The target was the VOC domain of 4-hydroxyphenylpyruvate dioxygenase from Neurospora crassa: GYDHVTWWVGNAKQAASYYNTVFGFKTLAYRGLETGSRYFASYVVGNADVRFVFTSPIRSQKCLPEEEPISDADRKLLQECHEHLEKHGDAVKDVAFEVDNVDGVFHKAVAAGADVVQEPTTLTDKMHGSVRTAVIRTYGDTTHTLISR

The starting design was a 77-residue minibinder: RRRRRRRARLVRRFRFPDGIEIELYVYDGRGVELRIFKINKKNKKKKKKLFAVVRLGREPYDEKKLNVFIKFLEAVA

Structure prediction before any mutation:
Amino acid sequence: GYDHVTWWVGNAKQAASYYNTVFGFKTLAYRGLETGSRYFASYVVGNADVRFVFTSPIRSQKCLPEEEPISDADRKLLQECHEHLEKHGDAVKDVAFEVDNVDGVFHKAVAAGADVVQEPTTLTDKMHGSVRTAVIRTYGDTTHTLISR
Amino acid sequence: RRRRRRRARLVRRFRFPDGIEIELYVYDGRGVELRIFKINKKNKKKKKKLFAVVRLGREPYDEKKLNVFIKFLEAVA
């Protein structure tokens, strides 16, 4: 079922603070420069079973030094995030679903005509265990993350 | 004379565990959006509260991609 919505916004801290103050959400997690994320800040906020992730770029791609040790993946994502912000403003990027069978749902969606953004993969973290994920696109710029925990 | 606002039409409703409901709307002509609701109990009654509106795309309208999306939502519901 529904897992969370990810917003790409200009200021993730401000967006999270707004939802905490106005709608009674609480910050559940943070990722940013202080935790080793060099290019993005993310706030996870929740109110019961409703979860949002607000993500914003910390740095402008234009202002990066030429010798910045940024991976190709992070460079592409940073560019994509800025383009999305230019096109849509603060907007939902991803609606994520928890499913029992990530691979099955993924292949069914692709067979029906969905675009692949990320093939099924397993992410392992010693503190949090393993998750299986995939990402597709069906309509417009919005993606869908499939998660099995 | 002002033009009438586009009207959204509910195409499908998907019910999920934990009181989450997703409604898929199409605006007359070309718009597609999701409305995501939480169903809460208050005073022994169920109330549906909107918490997100996701606009997927307005132009160009693509009925094939909409049908792919509907099939996807059916699979995850």
């Amino acid at each position: 079922g529904y897992d969370h919505v990810t917003w790409w916004v200009g200021n993730a801290k401000q967006a999270a603070s707004y939802y905490n103050t106005v709608f009674g959400f609480k910050t559940l997690a943070y990722r940013g420069l202080e935790t080793g994320s060099r290019y993005f800040a993310s706030y996870v906020v929740g109110n019961a079973d409703v979860r949002f992730v607000f993500t914003s770029p910390i740095r402008s791609q234009k202002c990066l030094p030429e010798e910045e040790p940024i991976s190709d993946a992070d460079r592409k994502l940073l560019q994509e995030c800025h383009e999305h912000l230019e096109k849509h403003g603060d907007a939902v990027k991803d609606v994520a679903f928890e499913v029992d069978n990530v691979d099955g749902v993924f292949h069914k969606a692709v067979a029906a005509g969905a675009d692949v953004v990320q093939e099924p993969t397993t992410l392992t973290d010693k503190m949090h265990g393993s998750v299986r994920t995939a990402v597709i696109r069906t309509y417009g710029d919005t993606t869908h993350t499939l998660i099995s925990r | 004379r002002r033009r009438r606002r586009r009207r959204a039409r509910l195409v499908r409703r998907f019910r999920f565990p934990d009181g989450i409901e997703i409604e898929l709307y199409v605006y007359d002509g070309r718009g597609v959006e999701l409305r995501i609701f939480k169903i809460n109990k208050k005073n022994k009654k169920k109330k549906k509260k909107l918490f997100a509106v996701v606009r997927l795309g307005r132009e160009p309208y693509d009925e094939k991609k909409l049908n792919v999306f509907i099939k996807f939502l059916e699979a995850v519901a």

The site combined hydrophobic strand residues of the target, including Tyr2, Val50, Phe52, Val95 and Phe97, with a helix bearing Lys108 and Ala109 and a loop bearing Thr138 and Tyr139. The binder covered it with four strands and a helix. The structures and outcomes described here came from a structural model and remain plausible but untested predictions. Each variant was made from the best design so far, called the parent.

The first variant was D18E/I20H/I22Y/V68E. The binder's Asp18 had grazed target Asp49, Ile20 and Ile22 had rested on target Tyr2 and Phe97, and Val68 had lain against target Ala112, Gly113, Ala114 and Thr138. It was predicted to bind far worse. His20 and Tyr22 kept their partners, but Glu68 lost target Ala114 and Thr138. Polar groups probably suited these packed positions poorly, since burying them means stripping away water.

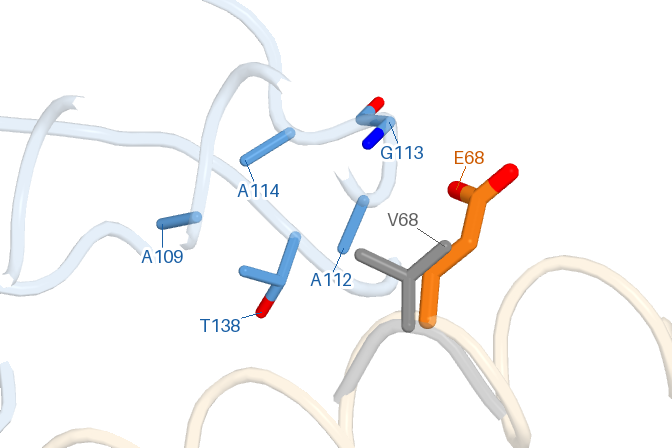
V68E near target Ala112, Gly113, Ala114 and Thr138, with the old side chain gray, the new one orange and target residues blue. Here and below, any dashes link polar atoms that lie close in one sampled model; the text counts only contacts that most of the models share.

In K49R/A75L, the binder's Lys49 had made no lasting contact, and Ala75 had only brushed target Val105. This variant was expected to be a stronger binder and became the parent. Arg49 remained free, while Leu75 reached target Lys108 and Ala109, suggesting that the gain came from added packing between the helices.

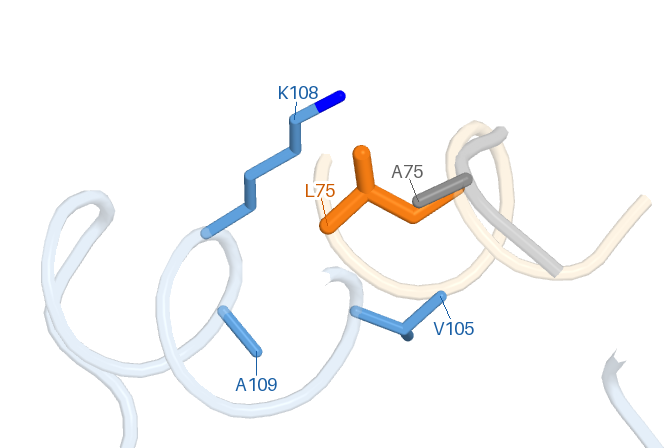
A75L beside target Val105, Lys108 and Ala109.

F16W/I22L/K65H/F72D replaced three binder residues around target Phe97, along with Lys65, which had leaned on target Tyr139. Phe72 had also touched target Ile136, Thr138, His144 and Leu146. Binding was predicted to be far worse, and the binder could not be placed reliably. A carboxylate in the largely nonpolar surroundings of position 72 was the likeliest cause.

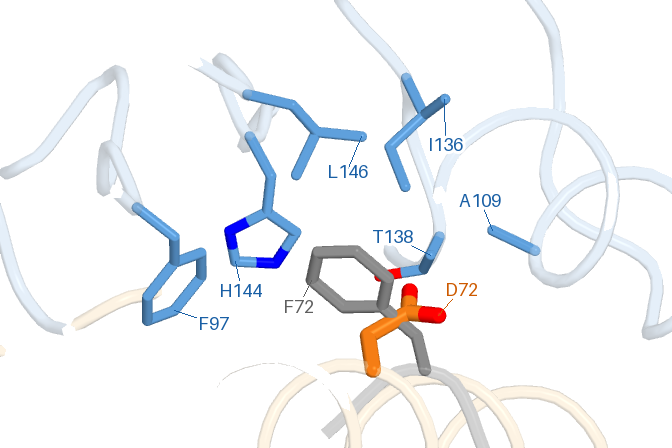
F72D with target Phe97, Ile136, His144 and Leu146.

Next came K46E/F51I/A52V/F69Q. Lys46 had lacked a partner, Phe51 had covered target Tyr2, Val50 and Phe52, Ala52 had skimmed target Trp7 and Phe52, and Phe69 had rested on target Thr138 and His144. The set was predicted to be helpful and was carried forward. Ile51 kept target Val50 and Phe52, Val52 settled against target Trp7, and Gln69 hydrogen-bonded to both partners of the old ring. Better strand packing and polar pairing could each have contributed.

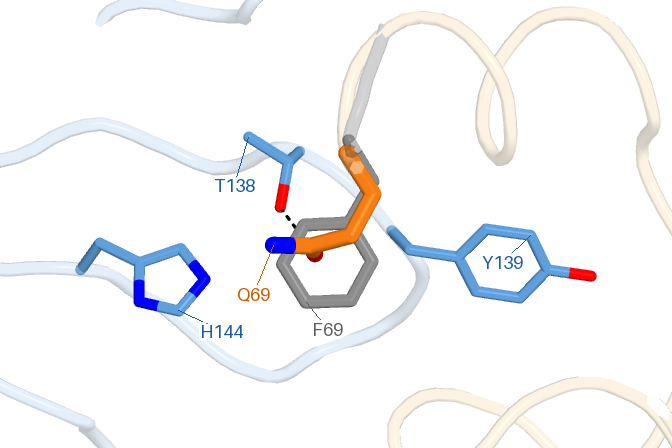
F69Q beside target Thr138, Tyr139 and His144.

V54I/G57W/Q69L exchanged that glutamine, together with Val54, which had touched target Val92 and Val95, and Gly57, at the edge of target Tyr139. Predicted binding was about the same, and the parent stayed. Ile54 retained only target Val92, Trp57 found no partner, and Leu69 lay against target Thr138 without hydrogen bonds. Those bonds therefore seemed dispensable.

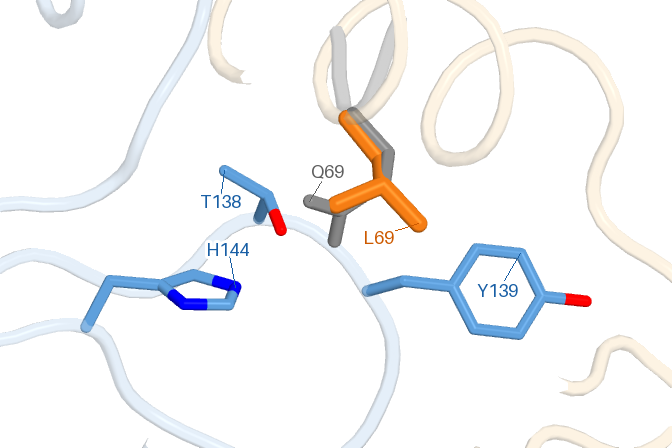
Q69L beside target Thr138, Tyr139 and His144.

I51Y/Q69F put rings in place of Ile51, on target Val50 and Phe52, and Gln69, bonded to target Thr138 and His144. The result was expected to be a weaker binder. Tyr51 traded target Phe52 for Phe25, and Phe69 offered packing without hydrogen bonds. Because leucine had been tolerated at 69, a poor fit of either ring seemed a better explanation than the missing bonds.

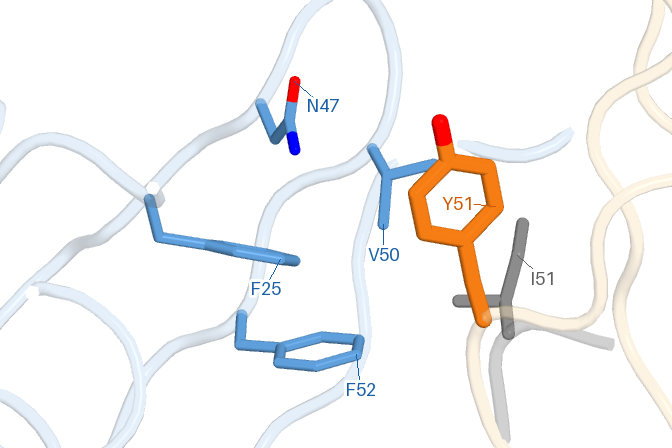
I51Y among target Phe25, Val50 and Phe52.

In I22R/V54T/L56K/F72Q, Ile22 and Phe72 had shared target Phe97, Val54 had met target Val92 and Val95, and Leu56 had met target Tyr139 and Thr142. The combination was predicted to be very harmful. No dependable binding arrangement emerged, presumably because so much hydrophobic surface had turned polar or charged at once.

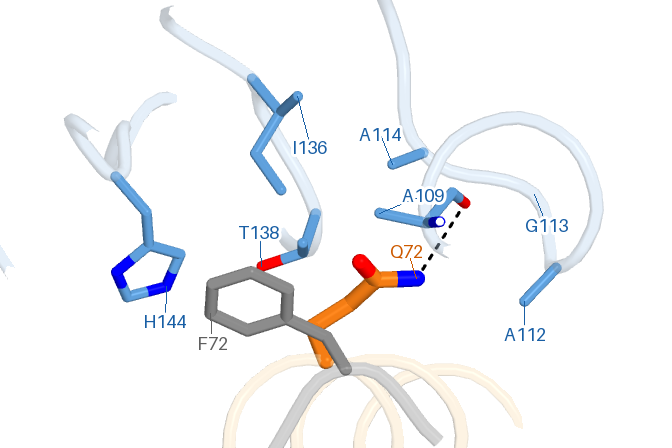
F72Q with target Ile136, Thr138 and His144.

G57H/P60A/F72L/L75S altered two binder residues that had grazed target Tyr139, plus Phe72 in its broad contact patch and Leu75 on the target helix. It was predicted to be harmless but brought no gain, so the parent stood. Leu72 held target Ile136, Thr138 and His144 while losing Phe97 and Leu146, and Ser75 scarcely reached the helix. New contacts, from His57 to target His88 and Arg58 to target Tyr139, may have compensated.

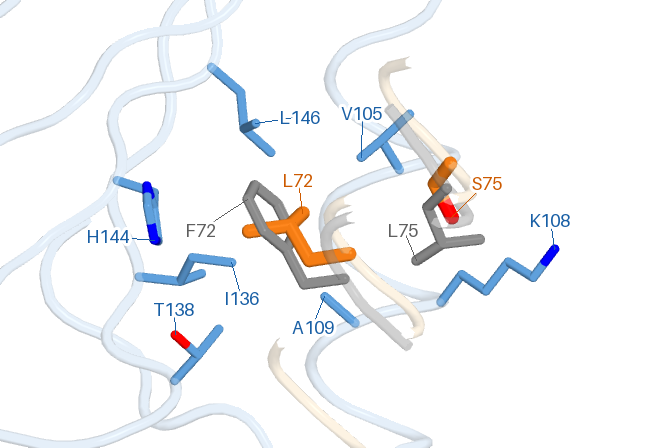
F72L and L75S with target Val105, Lys108, Ile136 and His144.

In R3S/Y61V/V68T/Q69H, Arg3 had been free, Tyr61 had brushed target Tyr139, and Val68 and Gln69 had both engaged target Thr138. Little change in binding was predicted, and the variant was set aside. Thr68 hydrogen-bonded to the backbone of target Ala112, and His69 to target Tyr139 and His144. These bonds perhaps balanced losses elsewhere, including the salt bridge from Lys65 to target Asp115.

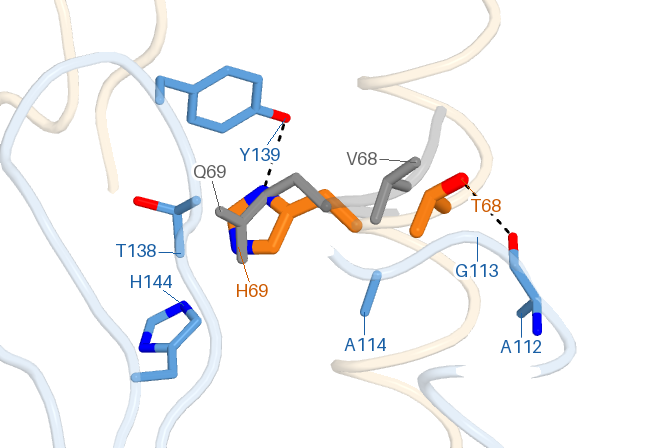
V68T and Q69H with target Ala112, Tyr139 and His144.

I20L/I36V/I51Y/V52L changed the binder's sheet, where Ile20 had touched target Tyr2, Ile36 target Tyr2 and Val95, Ile51 target Val50 and Phe52, and Val52 target Trp7. This variant was predicted to bind worse. Leu20 kept its partner and Leu52 added target Val5, but Val36 and Tyr51 made no steady contact, which probably left the sheet less well seated.

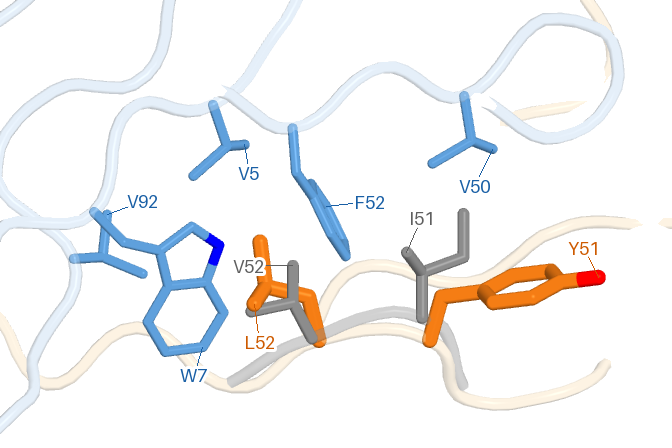
V52L and I51Y with target Val5, Trp7, Val50 and Phe52.

V32Y/V76Y enlarged Val32, next to target Tyr139, and Val76, next to target Phe97 and Val99. A much weaker binder was expected. Tyr32 kept its partner, but Tyr76 exchanged target Phe97 for Val105, and the binder's Leu66 came off target Tyr139. One or both sites apparently lacked room for tyrosine.

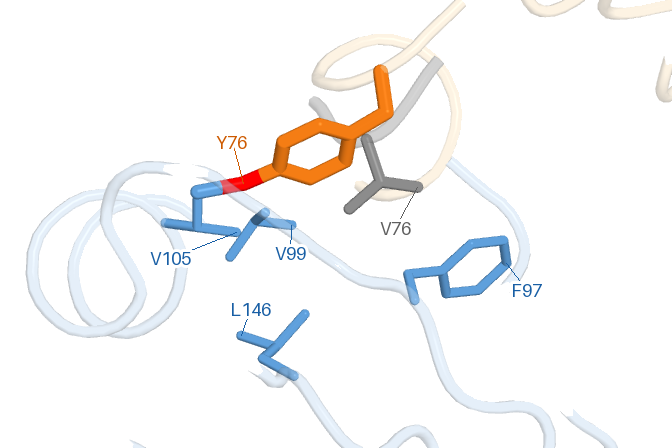
V76Y with target Phe97, Val99 and Val105.

I51Y/V54M revisited Ile51, on target Val50 and Phe52, and Val54, on target Val92 and Val95. The pair was predicted to be harmful. Met54 kept its contacts and added target Thr142, whereas Tyr51 lost target Phe52. That loss had accompanied every Tyr51 variant, implicating the tyrosine, although it was never tested alone.

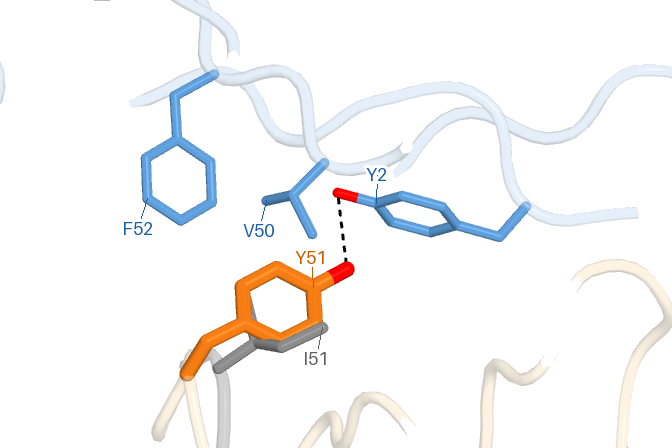
I51Y with target Tyr2, Val50 and Phe52.

In L34V/I51A/L73K/L75F, Leu34 had lightly touched target His144, Ile51 had covered target Val50 and Phe52, Leu73 had met target Phe97, and Leu75 had lain along the target helix. The variant was predicted to bind far worse, and its position on the target was uncertain. A charge beside target Phe97 and a cavity at binder position 51 were both plausible causes.

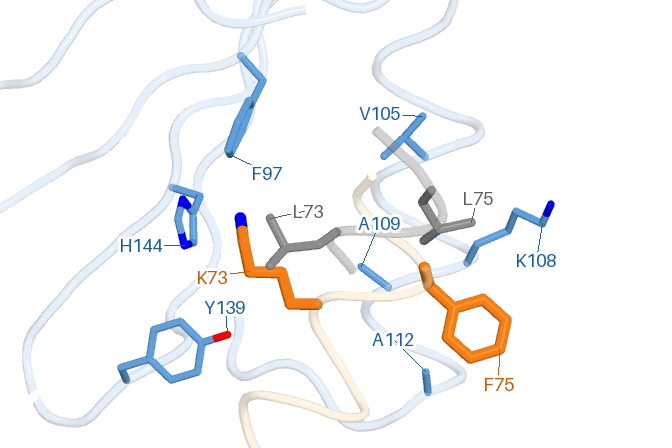
L75F and L73K with target Phe97, Lys108 and Ala109.

D18N/E21L/Y61V involved two acidic binder residues without steady partners, and Tyr61, on the fringe of target Tyr139. It was predicted to bind better and became the parent. Asn18 only grazed target Asp49, Leu21 stayed off the target, and Val61 remained marginal, so the contacts did not explain the gain. Reduced repulsion from target Asp49 was one possibility.

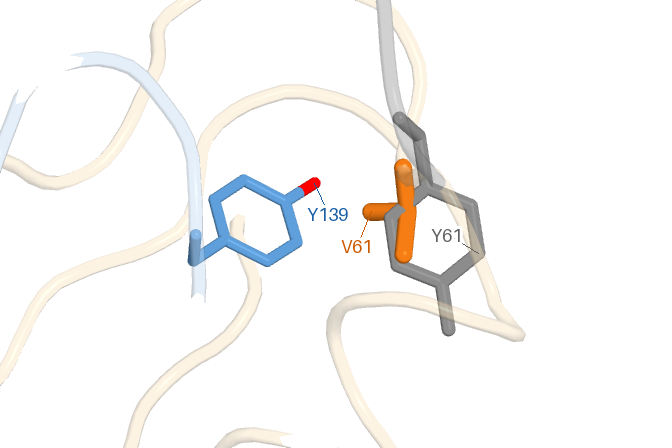
Y61V beside target Tyr139.

I51F/V54F/L66V/Q69Y replaced Ile51 and Val54 on the target strands, Leu66 near target Tyr139, and Gln69 at target Thr138 and His144. Weaker binding was expected. The new residues all made contact, with Tyr69 hydrogen-bonding to target His144, but Ile36 lost target Tyr2 and Val95, and Asp62 no longer packed against target Tyr139. The rings may have propped neighboring residues away from the surface.

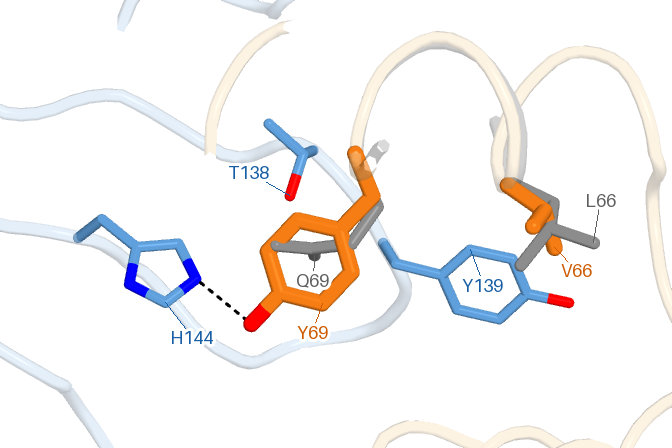
Q69Y and L66V with target Thr138, Tyr139 and His144.

Both substitutions in L66R/L75P lay in the binder's helix, where Leu66 had skimmed target Tyr139 and Leu75 had rested on target Lys108 and Ala109. They were predicted to be very harmful, leaving no trustworthy complex. Since serine had been tolerated at 75, helix disruption by proline seemed likelier than lost packing alone, though the arginine could also have contributed.

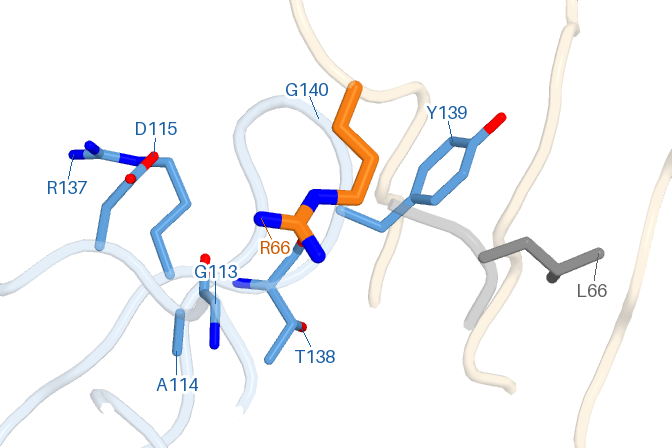
L66R, with the variant laid onto the parent's pose, near target Asp115, Arg137 and Tyr139.

In L56F/F72N/V76L, Leu56 had touched target Tyr139 and Thr142, while Phe72 and Val76 had both met target Phe97. This variant was predicted to bind worse. Phe56 and Leu76 preserved the old contacts, but Asn72 touched only target Ala109 and Thr138. Losing the ring's wide hydrophobic coverage probably mattered most.

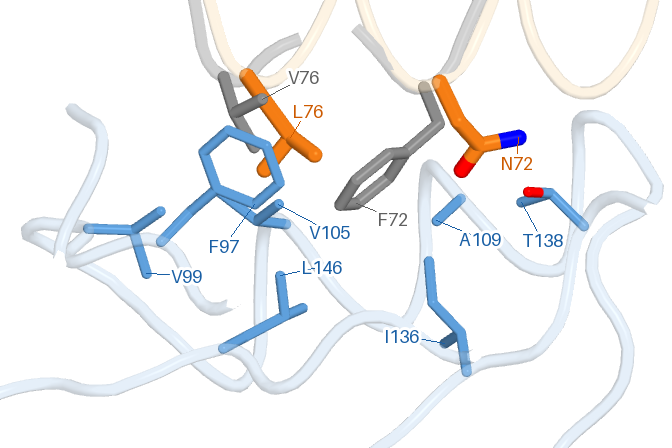
F72N and V76L with target Phe97, Ala109, Thr138 and Leu146.

R1G/V68T/Q69L changed the unengaged Arg1, Val68 on target Gly113, Ala114 and Thr138, and Gln69 at target Thr138 and His144. It was predicted to be harmless, with no advantage over the parent. Thr68 kept its packing and bonded to the backbone of target Ala112, while Leu69 gave up the glutamine's hydrogen bonds. Both positions again appeared to accept modest changes in polarity.

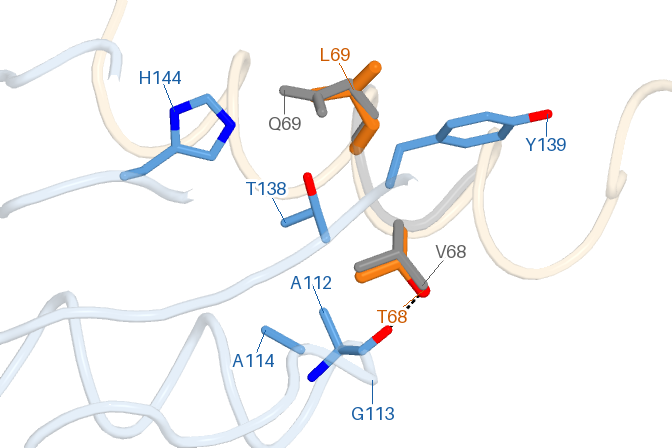
V68T and Q69L with target Ala112, Thr138 and His144.

The best design combined K49R/A75L, K46E/F51I/A52V/F69Q and D18N/E21L/Y61V, and was predicted to bind far better than the starting design: RRRRRRRARLVRRFRFPNGILIELYVYDGRGVELRIFKINKKNKKEKKRLIVVVRLGREPVDEKKLNVQIKFLELVA

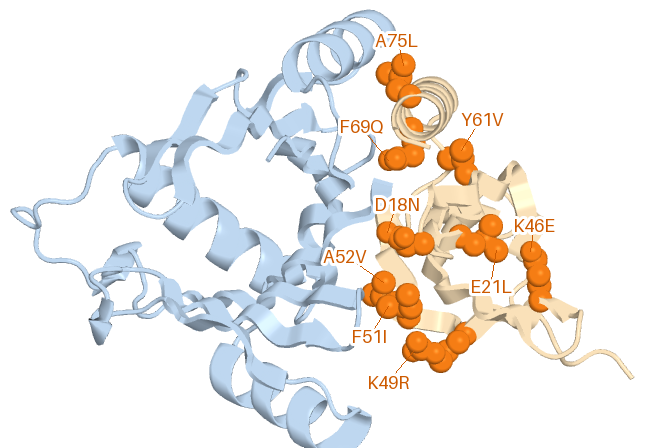
The final complex, with the target pale blue, the binder pale orange and the side chains that differ from the start as orange spheres.

For this target, the predictions favored a continuous hydrophobic face built mostly from medium-sized side chains. On the binder's sheet, that meant Ile20, Ile22 and Ile36 over target Tyr2, Val95 and Phe97, with Ile51, Val52 and Val54 over target Trp7, Val50, Phe52 and Val92. On its helix, they favored a large hydrophobe at 72, aliphatic residues at 73 and 76 beside target Phe97, and leucine at 75 against the target helix.

Near target Thr138 the predictions allowed more variety, accepting valine or threonine at binder position 68 and glutamine, histidine or leucine at 69. They disfavored charges at 22, 68 and 73, polar residues at 72, aromatic rings at 51, tyrosines at 32 and 76, and proline in the helix. Because substitutions always came in groups, each preference was an inference, best supported where the pattern recurred, as at binder positions 51 and 72.